User: The target is a carrier domain-containing protein from Acidobacteriota, possibly just one domain of it: MLDWTMGLDLVEIVMRTEEEFDIEISDPEAEAIKTPGELINFVKTRPEVVRQELKEEEIRNRIWSILEDELGIKREEWTDNSRFIEDMNAG

The starting design is a 90-residue minibinder: PNRRERREAFIARLVRAAAGEGEEEALEELLEDDELQSIFRAIVRGAARQFGSEPLREFDRRARRGEVEGDEEAWREAFEEILRIIRIYQ

Backbone model:
């Protein structure tokens, strides 16, 4: 595997989140997001998302669906506090 | 297969294309497959960060704004830039 393709799981997670919620996540913002809970909290506070009046549970469900598909995991085996890189083997 | 597995398979195709095997076929499939386009955009964003490629940064900016849909030349230029990077760093 090419060294420069390290971290593409997280790149795709961020990109799909941007597309799902119609928001932009800058590179510094993405760098600061280390867990599903942090990603959920970031998304739920975005003005674009607040205007959609989505409940946190719906935001959480959509984000976890992205994580399951991208990482090949089952949601119930992890938590919002699980770390993408260290715990969930995101690369 | 999950998305990671699909991405790894496409990266392997890009490596073969960079070596001269099936380059045009890979581009043709990319242009016709929304999932591969999504995967490719992630590859572009990662490479733009890692190597500071301005063509890839520009493609990423346009793609974020929805400006590359149907723009075959834009995809070809990004595709060719990714292959050049692979050749240099492989």
């Amino acid at each position: 595997m090419l060294d420069w393709t390290m971290g593409l799981d997280l790149v795709e997670i961020v990109m799909r989140t941007e597309e799902e919620f119609d928001i932009e996540i800058s590179d510094p913002e993405a760098e600061a997001i280390k867990t599903p809970g942090e990603l959920i909290n970031f998304v739920k506070t975005r003005p674009e998302v607040v205007r959609q009046e989505l409940k946190e549970e719906e935001i959480r469900n959509r984000i976890w669906s992205i994580l399951e598909d991208e990482l090949g995991i089952k949601r119930e085996e992890w938590t919002d506090n699980s770390r993408f890189i260290e715990d969930m083997n995101a690369g | 297969p999950n998305r990671r597995e699909r991405r790894e398979a496409f990266i392997a195709r890009l490596v073969r294309a960079a070596a001269g095997e099936g380059e045009e076929e890979a581009l043709e499939e990319l242009l016709e497959d929304d999932e591969l386009q999504s995967i490719f955009r992630a590859i572009v964003r990662g490479a733009a960060r890692q190597f500071g490629s301005e063509p890839l940064r520009e493609f990423d900016r346009r793609a974020r704004r929805g400006e590359v849909e149907g723009d075959e030349e834009a995809w070809r230029e990004a595709f060719e830039e990714i292959l050049r990077i692979i050749r240099i760093y492989q």

Where is the site?

Advisor: It is a largely acidic surface. The target's helices supply L8, D9, V11, E12, M15, R16, E18, D27 and D69 to L71, and its loops supply D3, W4, T5, M6, E24, I25 and G72. Every structure and outcome here is computed, not measured.

User: I only have budget for binder mutations that improve binding. Does R4->L qualify?

Advisor: It doesn't; predicted binding is flat, so the starting design remains the baseline, the best design so far. In helix 1, R4 forms a salt bridge with target D9 and a hydrogen bond to the backbone of target N89. Leucine only grazes target D69 to G72, but new contacts elsewhere, including binder L14 against target W4, may compensate.

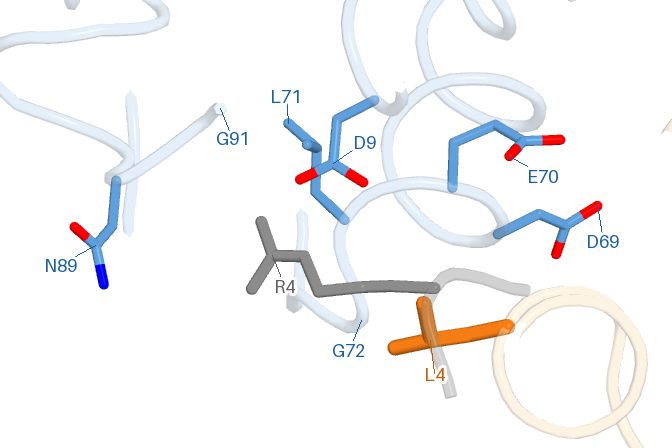
R4->L near target D9, D69 to G72 and N89, with the old side chain gray, the new one orange and target residues blue. These views use one predicted model apiece and draw its polar contacts as dashes; some don't hold up in repeat predictions, and the text doesn't count them.

User: Is the R7->Y variant a stronger binder than the baseline?

Advisor: No, it is predicted to be far weaker. From helix 1, R7 forms salt bridges with target D9, E12 and E70. The variant cannot be placed reliably, so the lost charge is only a plausible cause.

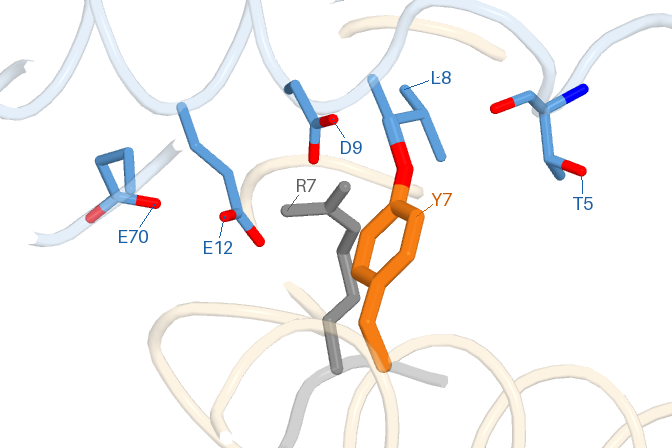
R7->Y with target L8, D9, E12 and E70.

User: What's the effect of combining R7->Y with Q50->I?

Advisor: Negative, and the predicted drop is large. Tyrosine lies against target L8 and E12 and hydrogen-bonds to the T5 backbone, apparently a poor substitute for salt bridges. In binder helix 3, I50 touches target W4 as glutamine does, and its own effect is not isolated.

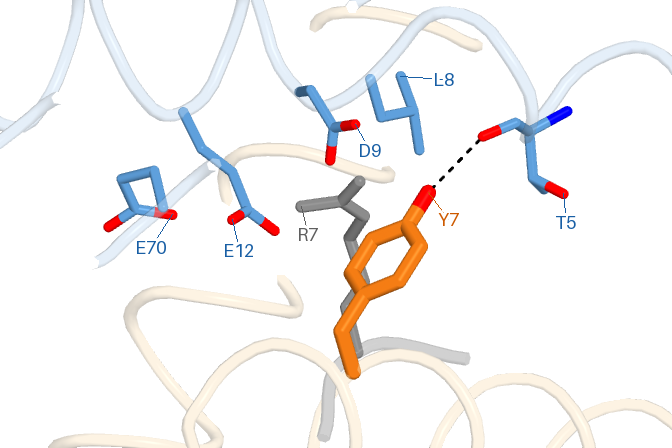
R7->Y in the double variant, with target T5, L8, D9, E12 and E70.

User: How should R3->K with Q50->G rank against the baseline?

Advisor: Below it, by prediction. In helix 1, lysine keeps the salt bridges to target E12 and E70 but loses arginine's packing against E12. Glycine gives up the contact with target W4 and may loosen helix 3. Either mutation could be responsible.

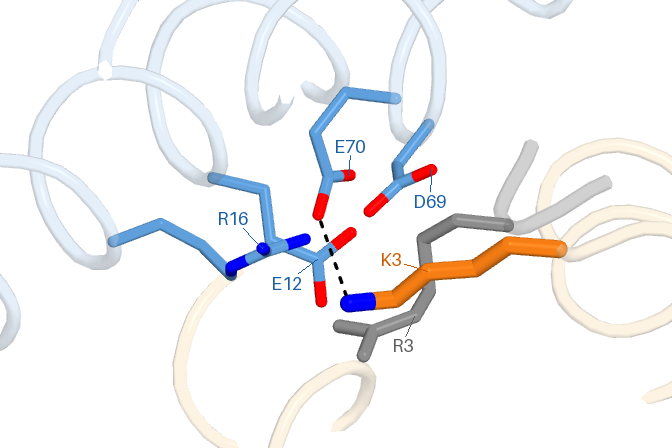
R3->K with target E12, R16, D69 and E70.

User: Does A47->M qualify for my budget?

Advisor: It doesn't; computed binding is flat. A47 in helix 3 has no lasting contact, whereas methionine reaches target W4, and binder R3 adds packing against target D69. Simply touching the tryptophan seems insufficient.

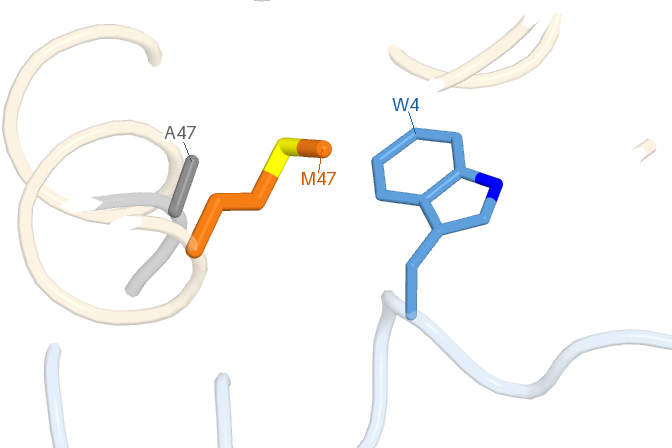
A47->M with target W4.

User: Is A42->W stronger than the baseline?

Advisor: No, far weaker in the prediction. A42 in helix 3 sits against target E12, where a bulky ring probably has no room. No dependable arrangement of the complex emerges to confirm that.

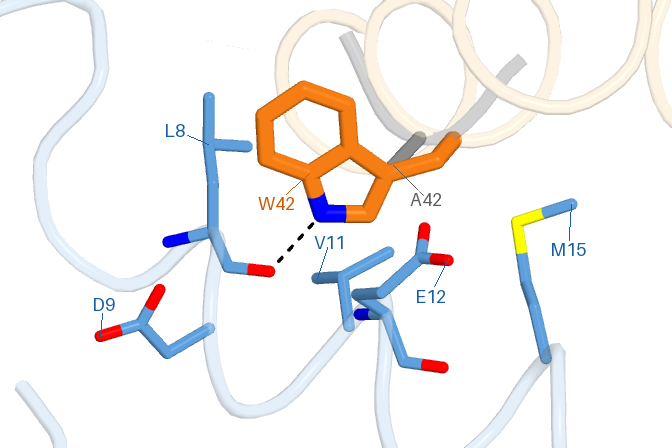
A42->W with target L8, D9, V11, E12 and M15.

User: What's the effect of R7->H?

Advisor: Negative, as modelled. Histidine still rests on target L8 and hydrogen-bonds to E12, but the salt bridges vanish, and binder I86 loses target W4. Histidine is mostly uncharged, so this suggests, as tyrosine does, that the acidic cluster favors a positive partner.

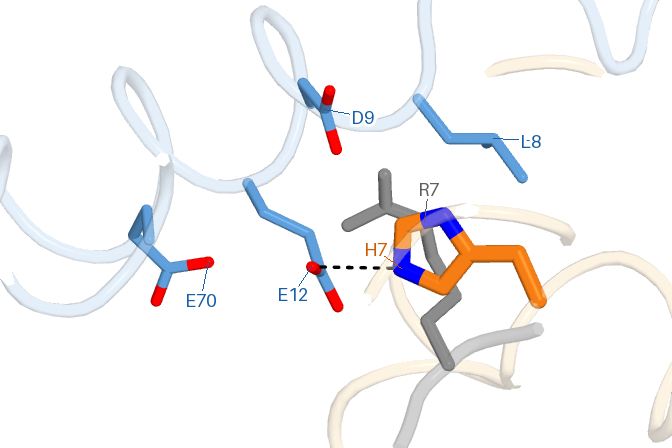
R7->H with target L8, D9, E12 and E70.

User: Where does Q50->N rank?

Advisor: Above the baseline in predicted binding, so it is carried forward. Glutamine leans on target W4, while asparagine hydrogen-bonds to the backbone of target M6. The shorter side chain probably positions its amide better for that loop. Binder I43 also gains contact with target L8.

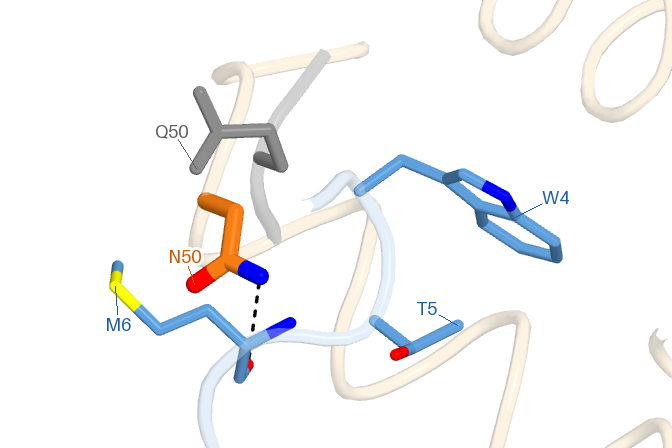
Q50->N with target W4, T5 and M6.

User: Does adding I39->F earn a place in my budget?

Advisor: It does; predicted binding goes up, and F39 joins N50 in the baseline. Both side chains at this helix 3 position merely brush target E12, and binder R7 loses its salt bridge to that residue. The contacts don't explain the gain.

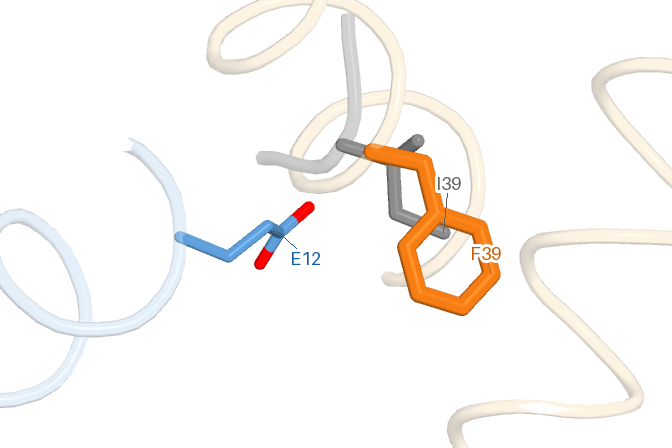
I39->F with target E12.

User: Is R45->L stronger than this baseline?

Advisor: No, it is predicted to be weaker. In helix 3, R45 lays its stem across target V11 and M15 and pairs its charge with E18. Leucine keeps only the packing. Binder R64 in helix 4 switches from target D27 to E18, which apparently fails to make up the loss.

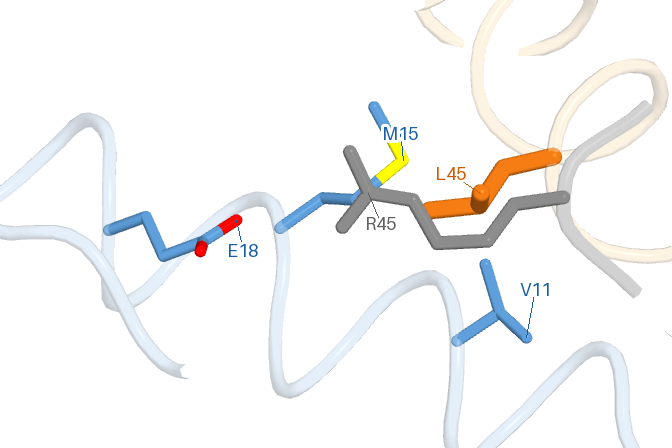
R45->L with target V11, M15 and E18.

User: What does R45->Y do to binding?

Advisor: Negative, by a large computed margin. Tyrosine touches target V11 and hydrogen-bonds to D27, and binder R64 again moves to target E18. Losing the packing on target M15 as well as the salt bridge may be why it fares worse than leucine.

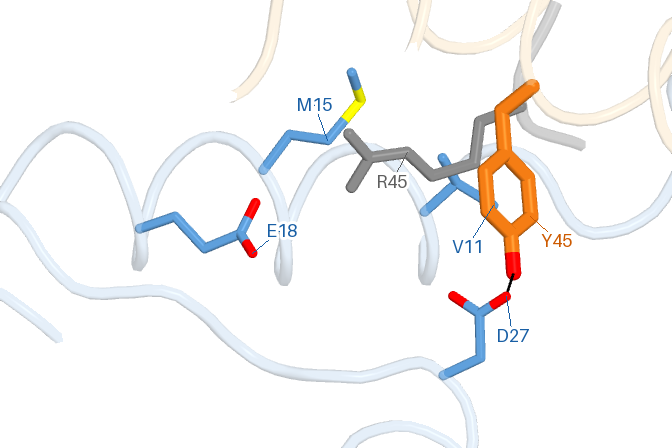
R45->Y with target V11, M15, E18 and D27.

User: How should R49->N with Y89->E be ranked?

Advisor: Below the baseline, as predicted. In helix 3, asparagine reduces a salt bridge with target D27 to a glancing touch. In helix 5, Y89 has no stable contact, and glutamate only skims target W4 while adding negative charge near an acidic protein. Binder R7 also trades its bridge to target E70 for one to E12. The two mutations' effects can't be separated.

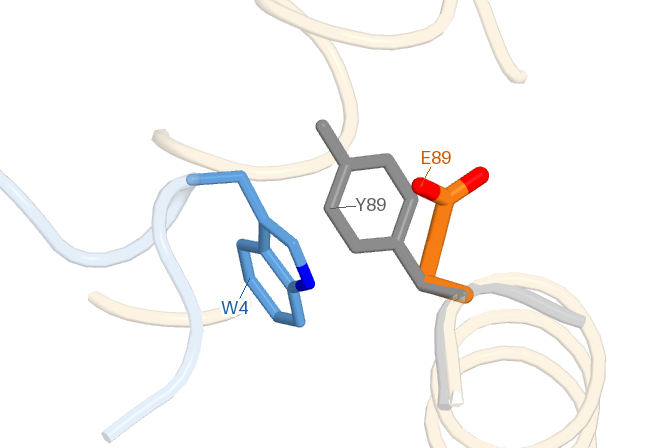
Y89->E with target W4, the old binder overlaid on the new pose.

User: Does I11->T with F39->Y qualify for the budget?

Advisor: It doesn't; expected binding falls sharply. I11 in helix 1 covers target W4 and T5, whereas the smaller, more polar threonine keeps only W4. Tyrosine packs against target L8 and E12, more contact than phenylalanine makes. Lost hydrophobic cover or a poorly accommodated hydroxyl could explain the fall.

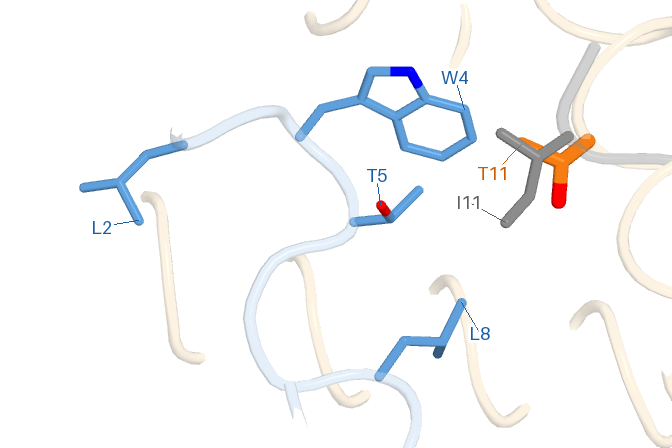
I11->T with target L2, W4, T5 and L8.

User: Is V15->E with Y89->F a stronger binder than the baseline?

Advisor: Yes, it is predicted to be stronger, and both mutations are kept. In helix 1, glutamate retains valine's packing against target W4 and adds a hydrogen bond to it. Phenylalanine settles against target D3 and W4, where tyrosine has no steady hold, and binder I82 also reaches that tryptophan. A more complete pocket probably helps, though neither mutation can be credited alone.

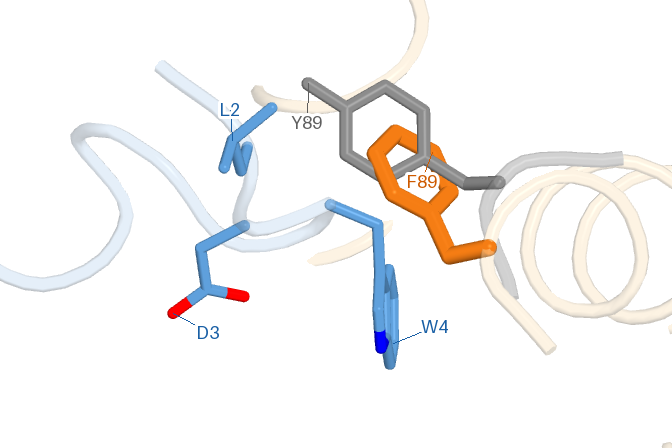
Y89->F with target L2, D3 and W4.

User: What's the effect of R45->M?

Advisor: Negative, and strongly so in the prediction. Methionine keeps target V11 but loses M15 and the E18 salt bridge. Binder N50, R64 and I82 lose contacts too. Like leucine and tyrosine, it seems unable to replace arginine's combination of packing and charge.

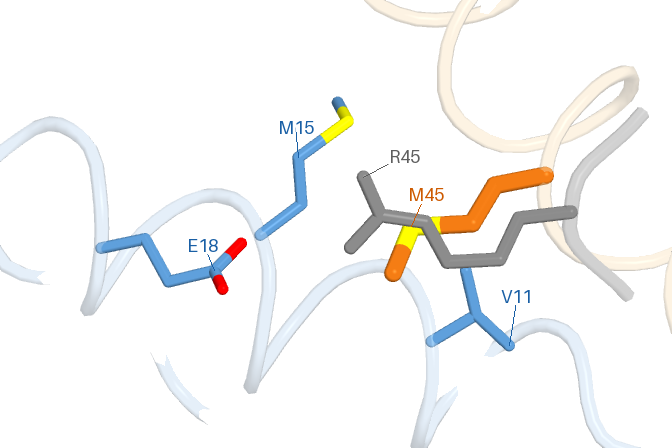
R45->M with target V11, M15 and E18.

User: Where does R3->D rank against the baseline?

Advisor: Below it in modelled binding. R3 bridges to target E12 and E70, despite lying near the positive target R16. Aspartate makes only faint contact with that arginine, and binder R7 loses its bridge to target D9. The surrounding acids appear to matter more than the one basic neighbor.

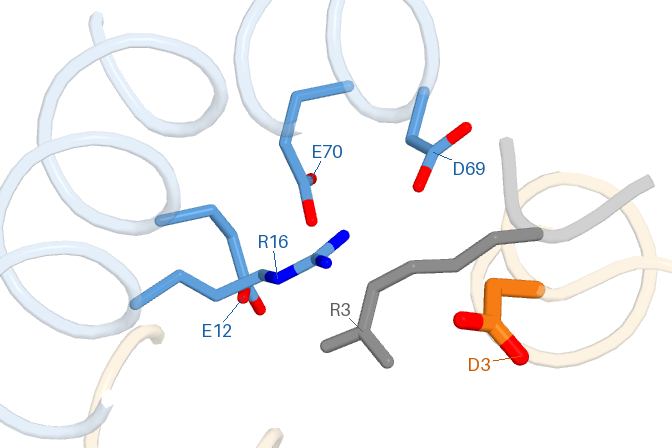
R3->D with target E12, R16, D69 and E70.

User: Does R49->L qualify as an improvement?

Advisor: It doesn't; predicted binding is flat, and the baseline stands. In this baseline, R49 no longer bridges to target D27 and only grazes V11, so there is probably little to lose. Leucine rests against target D27 without evident benefit.

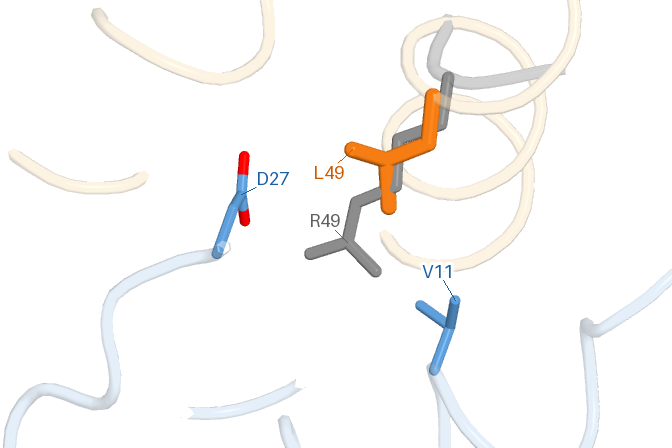
R49->L with target V11 and D27.

User: Which design is best overall?

Advisor: The variant carrying V15->E, I39->F, Q50->N and Y89->F, which has a confidently modelled interface and is predicted to bind far better than the start.

Its sequence is: PNRRERREAFIARLERAAAGEGEEEALEELLEDDELQSFFRAIVRGAARNFGSEPLREFDRRARRGEVEGDEEAWREAFEEILRIIRIFQ

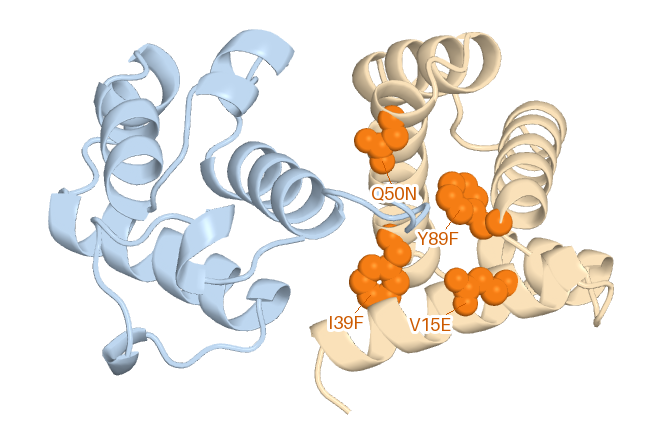
The final complex, with the target pale blue, the binder pale orange and side chains that differ from the start as orange spheres.

User: What does this target want from a binder?

Advisor: The predictions favor positive side chains facing its acids: binder R3 and R7 toward target D9, E12 and E70, and binder R45 reaching across target V11 and M15 to E18. Not every arginine is needed, since leucine is tolerated at binder positions 4 and 49.

They also favor a mostly hydrophobic pocket around target W4, built from binder I11, I43, F51, I82, I86 and F89, with a hydrogen bond from binder E15. A short amide at binder position 50 suits the target M6 backbone, and phenylalanine is preferred to isoleucine at binder position 39 for unclear reasons.

They argue against removing the charge at binder positions 7 or 45, reversing it at 3, or placing a bulky ring at 42. Pairing I11->T with F39->Y, R3->K with Q50->G, or R49->N with Y89->E is also disfavored, though which mutation in each pair does the harm remains unresolved.